# Designing an antibody Fv against a FeoA-like protein

The target is a bacterial ferrous iron transporter FeoA-like domain-containing protein.

Target sequence: MALVEVNKGIKVVLNNIAYGASLKRKLQDMGLTPGVEFTVISKTSHGPLIIELRGARVALGRGIAEKIDVSIA

Starting Fv, with heavy (HC) and light (LC) chains each numbered sequentially: VH: QITLKESGPTLVKPTQTLTLTCTVSGFSLTYFNVHWIRQPPGKALEWLGVIYYDDDKDYNAAFMSRLTITKDNSKNQVVLTMNNMDPVDTATYYCARGMGETNIFYYWGQGTLVTVSS VL: DIQMTQSPSSLSASVGDRVTITCKASQDINKYLAWYQQKPGKAPKLLIYDATILKTGVPDRFSGSGYGTDFTFTISSLQPEDIATYFCQQALSETPTFGQGTKLEIK

Each effect described here rests on a model's assessment of a predicted interface, so structures and outcomes alike are computed rather than measured.

## CDR-H2 and the target's acidic residues

What does HC Y52D/D56E do to the starting design?

Prediction: The pair is predicted to be neutral. Neither CDR-H2 position keeps a steady contact with the target, before or after the changes. The starting design remains the reference, the best design so far, on which the next variant is built.

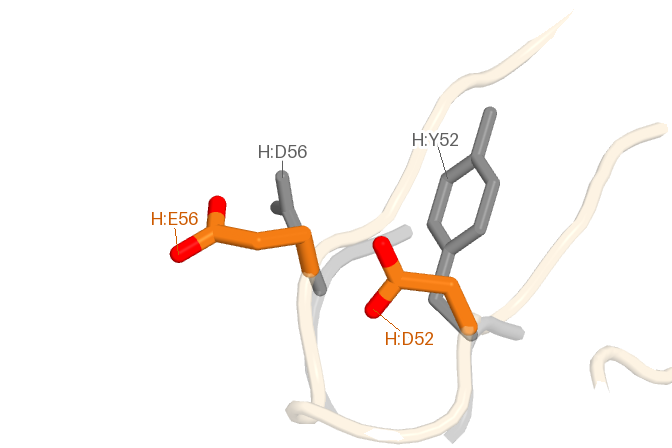
HC Y52D/D56E, with old side chains gray and new ones orange; target residues, blue in close-ups, are too distant to appear here. Each close-up shows one of several predicted models, with close polar atoms joined by dashes; the discussion ignores those that don't recur across predictions.

How does HC Y106R, in CDR-H3, fare?

Prediction: This variant is predicted to bind better and becomes the reference. The tyrosine lies against target E5 and E66 and hydrogen-bonds to E66. Arginine still rests on E5 and forms salt bridges with both glutamates, so a positive charge appears to suit this acidic patch.

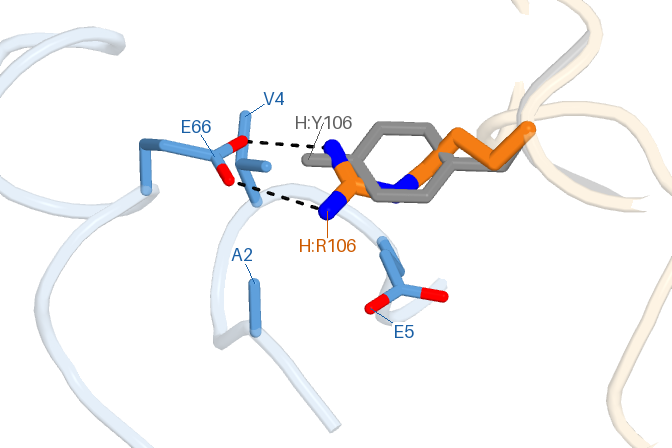
HC Y106R with target A2, V4, E5 and E66.

What follows from exchanging one positive side chain for another with HC R106K?

Prediction: The change is computed to be unfavorable, and arginine stays. Lysine keeps the packing and salt bridge with target E5 but no longer pairs with E66. Nearby, HC T102 trades its hydrogen bonds to the target's S45 backbone and R62 for packing against S45. Arginine's broad guanidinium group probably spans the glutamates more readily than lysine's amine.

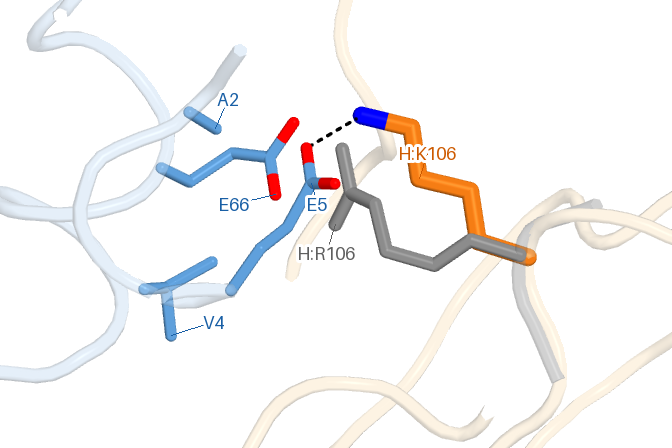
HC R106K beside target A2, V4, E5 and E66.

## Around the target's S45 and H46

What is the effect of HC Y52K together with LC A91S?

Prediction: The combination is predicted to be beneficial, and both changes carry forward. In CDR-L3, LC A91 only grazes target H46, whereas S91 hydrogen-bonds to it through the binder's backbone. HC 52 has no lasting target contact as either residue. The new bond may help, but this variant cannot separate the two changes.

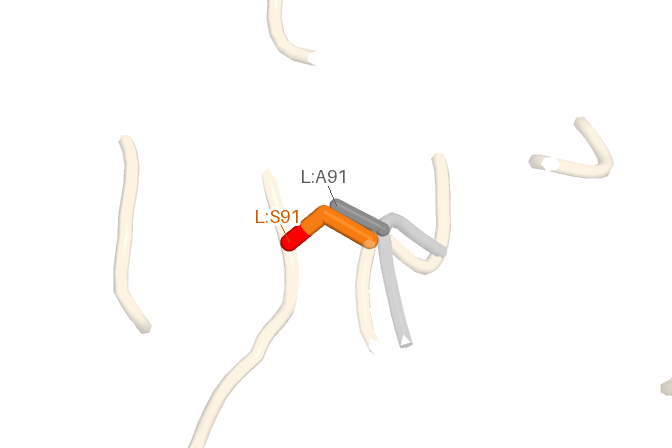
LC A91S, with no target residue near enough to be drawn.

How does HC E101A with LC S91H compare with the reference?

Prediction: It is predicted to bind better and takes over as the reference. HC 101, in CDR-H3, still lies against target S45, and LC 91 keeps its backbone hydrogen bond to target H46. Elsewhere, HC Y53 gains a hydrogen bond to the target's K8 backbone, while HC Y107 eases away from target E5. The contacts at the changed positions do not explain the gain.

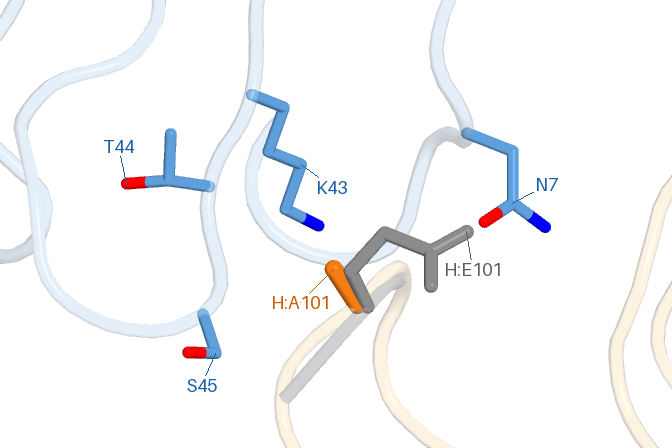
HC E101A with target N7, K43, T44 and S45.

What happens when HC Y107N is paired with LC Y32R?

Prediction: Together they are predicted to be deleterious, so neither is kept. HC 107, in CDR-H3, loses its faint contact with target E5. In CDR-L1, arginine preserves the tyrosine's packing on target H46 and its hydrogen bond to that residue's backbone, but brings positive charge close to target R62. HC T102 also loses its hydrogen bonds to target S45 and R62. Charge repulsion is a plausible contributor.

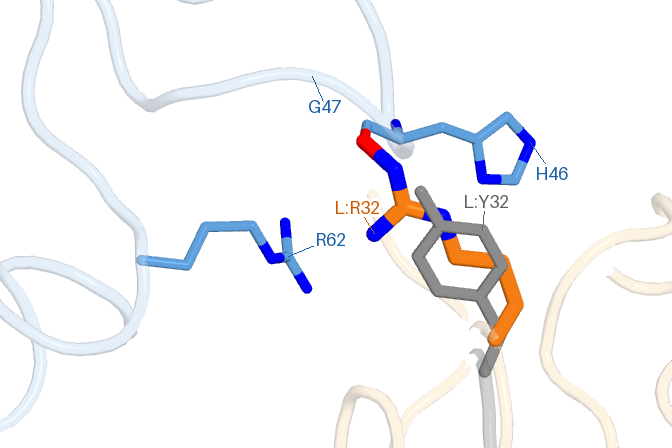
LC Y32R with target H46, G47 and R62.

And what of LC Y32D/K55R?

Prediction: This variant is predicted to bind worse and is dropped. Aspartate still lies against target H46 but hydrogen-bonds to its side chain instead of its backbone. LC 55, in CDR-L2, only brushes target E66 either way. LC K31 picks up a bond to the H46 backbone while approaching the like-charged target R62, and HC A101 leaves target S45. Both variants at LC 32 suggest a preference for tyrosine, though each carries a second change.

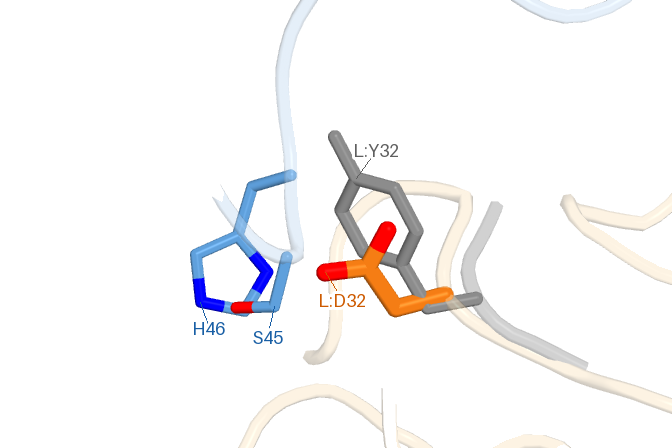
LC Y32D next to target S45 and H46.

## The target's R62 to E66 helix and the surface around N7

What does LC I53H do in CDR-L2?

Prediction: Histidine is computed to be unfavorable, so isoleucine remains. Isoleucine lies across target R62, G63 and E66, while histidine touches only G63. A branched aliphatic side chain probably fits this helix face better, covering the glycine and the hydrocarbon portions of the charged residues beside it.

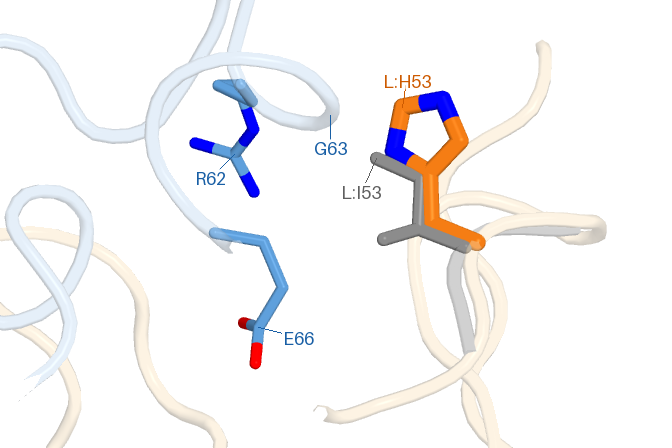
LC I53H with target R62, G63 and E66.

How does the design respond to HC Y31V with LC K55F?

Prediction: It is predicted to bind far worse, and the reference stands. In CDR-H1, valine retains the tyrosine's backbone hydrogen bond to target N7 and its packing on I10 and I72. LC F55 settles against target E66, which lysine scarcely reaches, and HC N33 gains a hydrogen bond to target N7. However, HC R106 loses its salt bridge to E66 and its packing on target E5. That disruption may matter, as may valine's smaller surface.

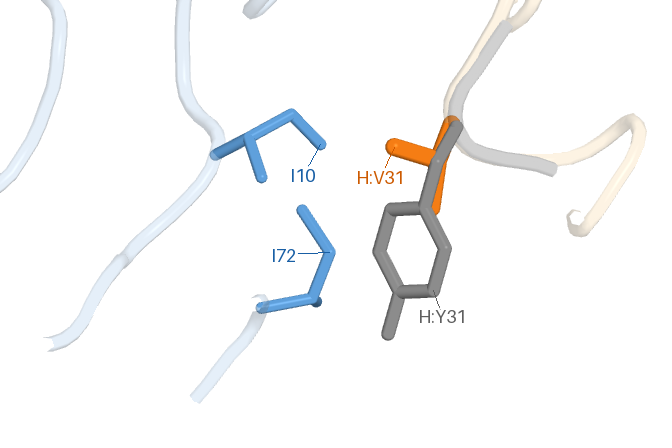
HC Y31V with target I10 and I72.

What comes of HC Y31D combined with LC L92I?

Prediction: The pair is predicted to be strongly damaging and is set aside. HC D31 keeps the backbone bond to target N7 but gives up the tyrosine's contact with I10 and I72. LC 92, in CDR-L3, holds its backbone hydrogen bond to target H46 as either residue. A short, charged side chain facing nonpolar isoleucines is the likelier cause, although it is not tested alone.

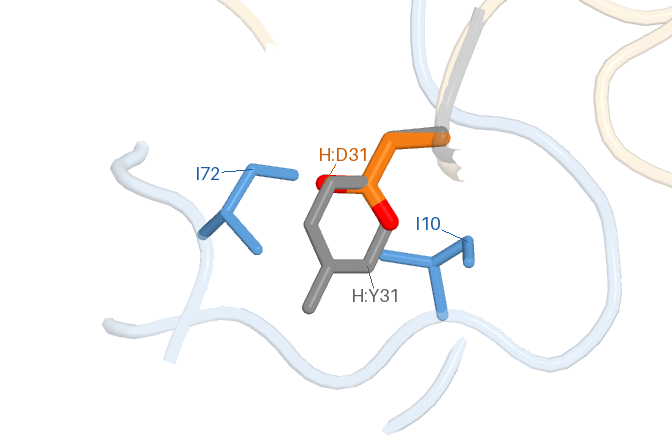
HC Y31D beside target I10 and I72.

What is the outcome of HC G100T, in CDR-H3?

Prediction: Threonine is predicted to be deleterious, and glycine is retained. The glycine's backbone hydrogen-bonds to the backbone of target E5. Threonine loses this bond and leans on target N7 instead, while HC M99 slips off E5. The β-branched side chain may hinder the loop's close approach.

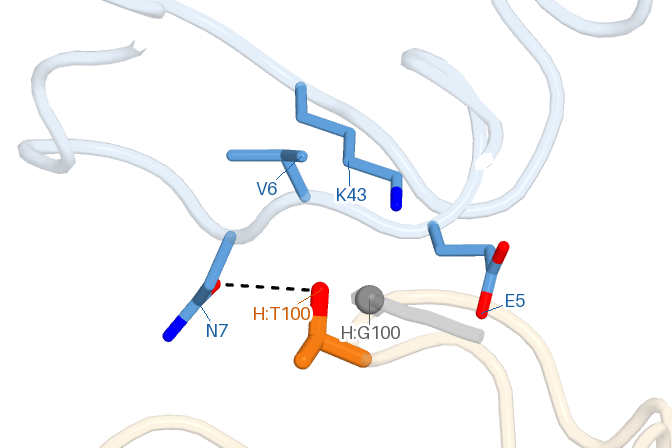
HC G100T with target E5, V6, N7 and K43.

How does LC L54Y fare?

Prediction: The change is predicted to be neutral and is not carried forward. Leucine and tyrosine alike make only glancing contact with target E66, so the larger ring seems to add little at this CDR-L2 position.

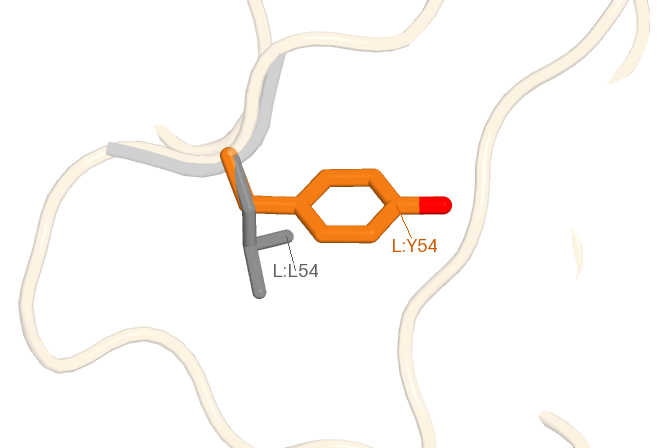
LC L54Y, with no target residue within drawing range.

What effect does LC I53K/L92Q have?

Prediction: These changes are computed to be highly unfavorable and are discarded. LC K53 still touches target R62 and G63 but loses isoleucine's contact with E66. LC Q92 preserves the backbone bond to target H46, yet LC Y32 loses its own bond to the H46 backbone. As with histidine at LC 53, poorer coverage of the helix may contribute, though the glutamine could share responsibility.

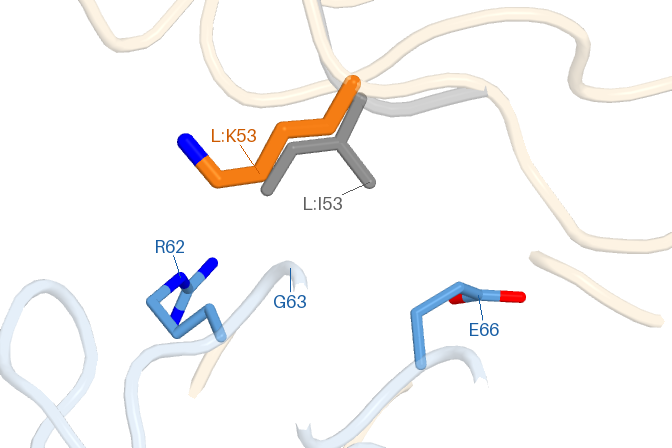
LC I53K with target R62, G63 and E66.

## The HC loops and the target's E5

Where does HC M99E/Y107H leave the design?

Prediction: The variant is predicted to bind much worse, leaving the reference unchanged. In CDR-H3, methionine rests against target V4 and E5, whereas glutamate contacts only V4. HC H107 gains a hydrogen bond to E5. A negative charge beside nonpolar V4 and acidic E5 is a plausible liability, but the two changes are not separated.

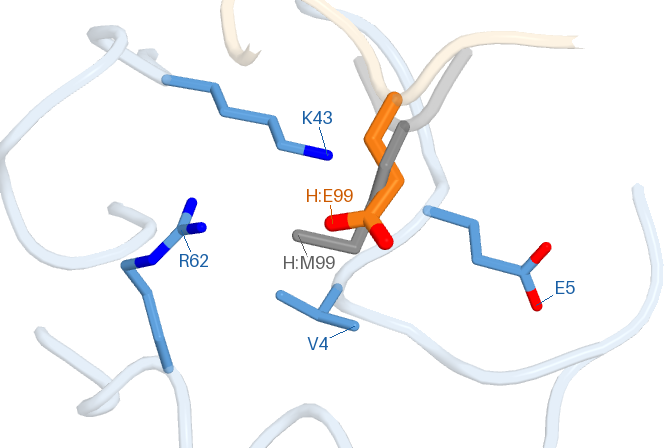
HC M99E with target V4, E5, K43 and R62.

What happens with HC R97N/Y107K, both in CDR-H3?

Prediction: The pair is predicted to be tolerated, with no clear gain, and is not adopted. The salt bridge from HC R97 to target E5 gives way to a marginal contact, HC K107 finds no steady partner, and HC M99 no longer rests on E5. These losses do not explain the neutral result, but they suggest that some contacts with E5 are dispensable.

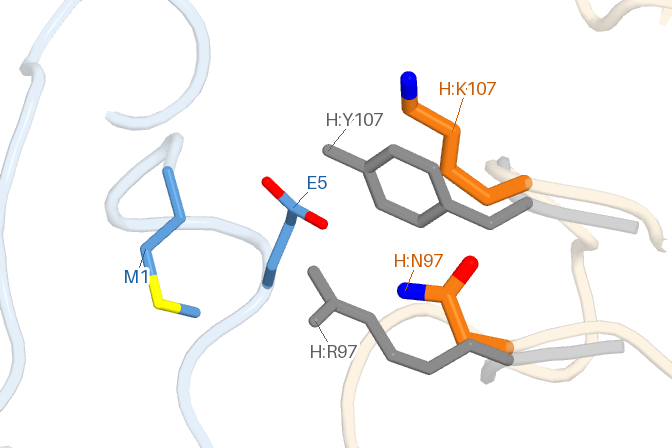
HC R97N/Y107K with target M1 and E5.

What does HC K52Y, a return to the starting residue, do?

Prediction: The reversal is predicted to be severely deleterious, so lysine stays. Neither residue makes a sustained target contact, but the backbone hydrogen bond between HC G100 and target E5 disappears. This single change shows that K52 matters in the current reference, perhaps by helping to position CDR-H3. That explanation is incomplete, since the starting design makes the same bond with tyrosine at HC 52.

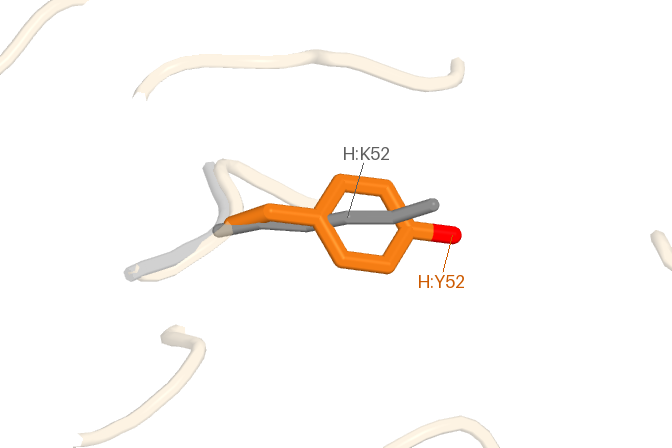
HC K52Y, with no target residue close enough to show.

How does HC G100A/Y107F compare?

Prediction: It is predicted to bind about as well as the reference, which is kept. Unlike threonine, alanine at HC 100 preserves the backbone bond with target E5, and it adds contact with target N7 and K43. Phenylalanine at HC 107 skims E5 much as tyrosine does. There appears to be room for a methyl group at HC 100.

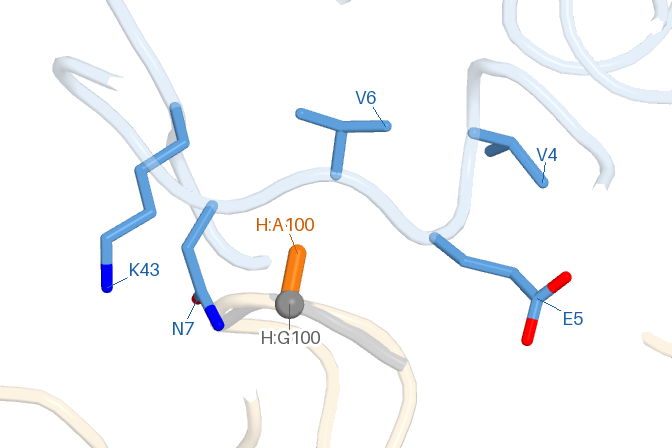
HC G100A with target V4, E5, V6, N7 and K43.

## The whole interface

The best design carries HC Y52K/E101A/Y106R and LC A91H. It is predicted to bind far better than the starting Fv, and its interface is modelled with confidence.

Final sequence: VH: QITLKESGPTLVKPTQTLTLTCTVSGFSLTYFNVHWIRQPPGKALEWLGVIKYDDDKDYNAAFMSRLTITKDNSKNQVVLTMNNMDPVDTATYYCARGMGATNIFRYWGQGTLVTVSS VL: DIQMTQSPSSLSASVGDRVTITCKASQDINKYLAWYQQKPGKAPKLLIYDATILKTGVPDRFSGSGYGTDFTFTISSLQPEDIATYFCQQHLSETPTFGQGTKLEIK

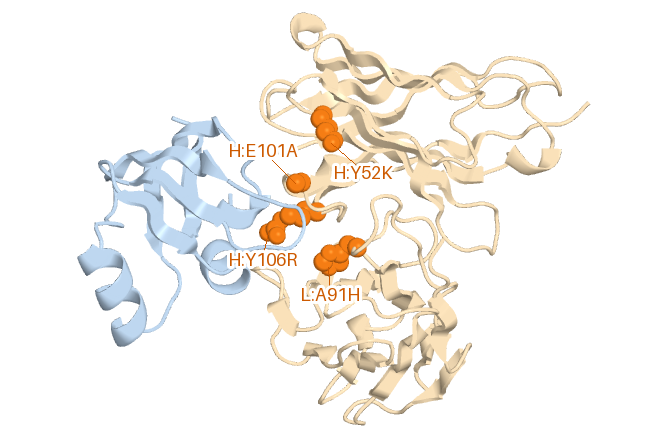
The final complex, with the target pale blue, the binder pale orange and side chains that differ from the start as orange spheres.

At the target's acidic E5 and E66, the predictions favor arginine at HC 106 to bridge them, with LC Y49 and T56 hydrogen-bonding to E66. They also favor a small residue at HC 100, glycine or alanine, whose backbone can meet that of E5. Lysine is preferred over tyrosine at HC 52 despite having no steady target contact.

Elsewhere they favor largely nonpolar side chains: HC Y31 on target I10 and I72, HC M99 on target V4, and LC I53 across the helix. Target H46 is held by LC Y32 and the backbone of LC 91 and 92, while target R62 pairs with LC D50 and HC T102.

The predictions argue against lysine at HC 106, threonine at HC 100 and histidine at LC 53. On the less certain evidence of paired changes, they also discourage shrinking HC 31, making HC 99 acidic, and placing charged residues at LC 32 or LC 53.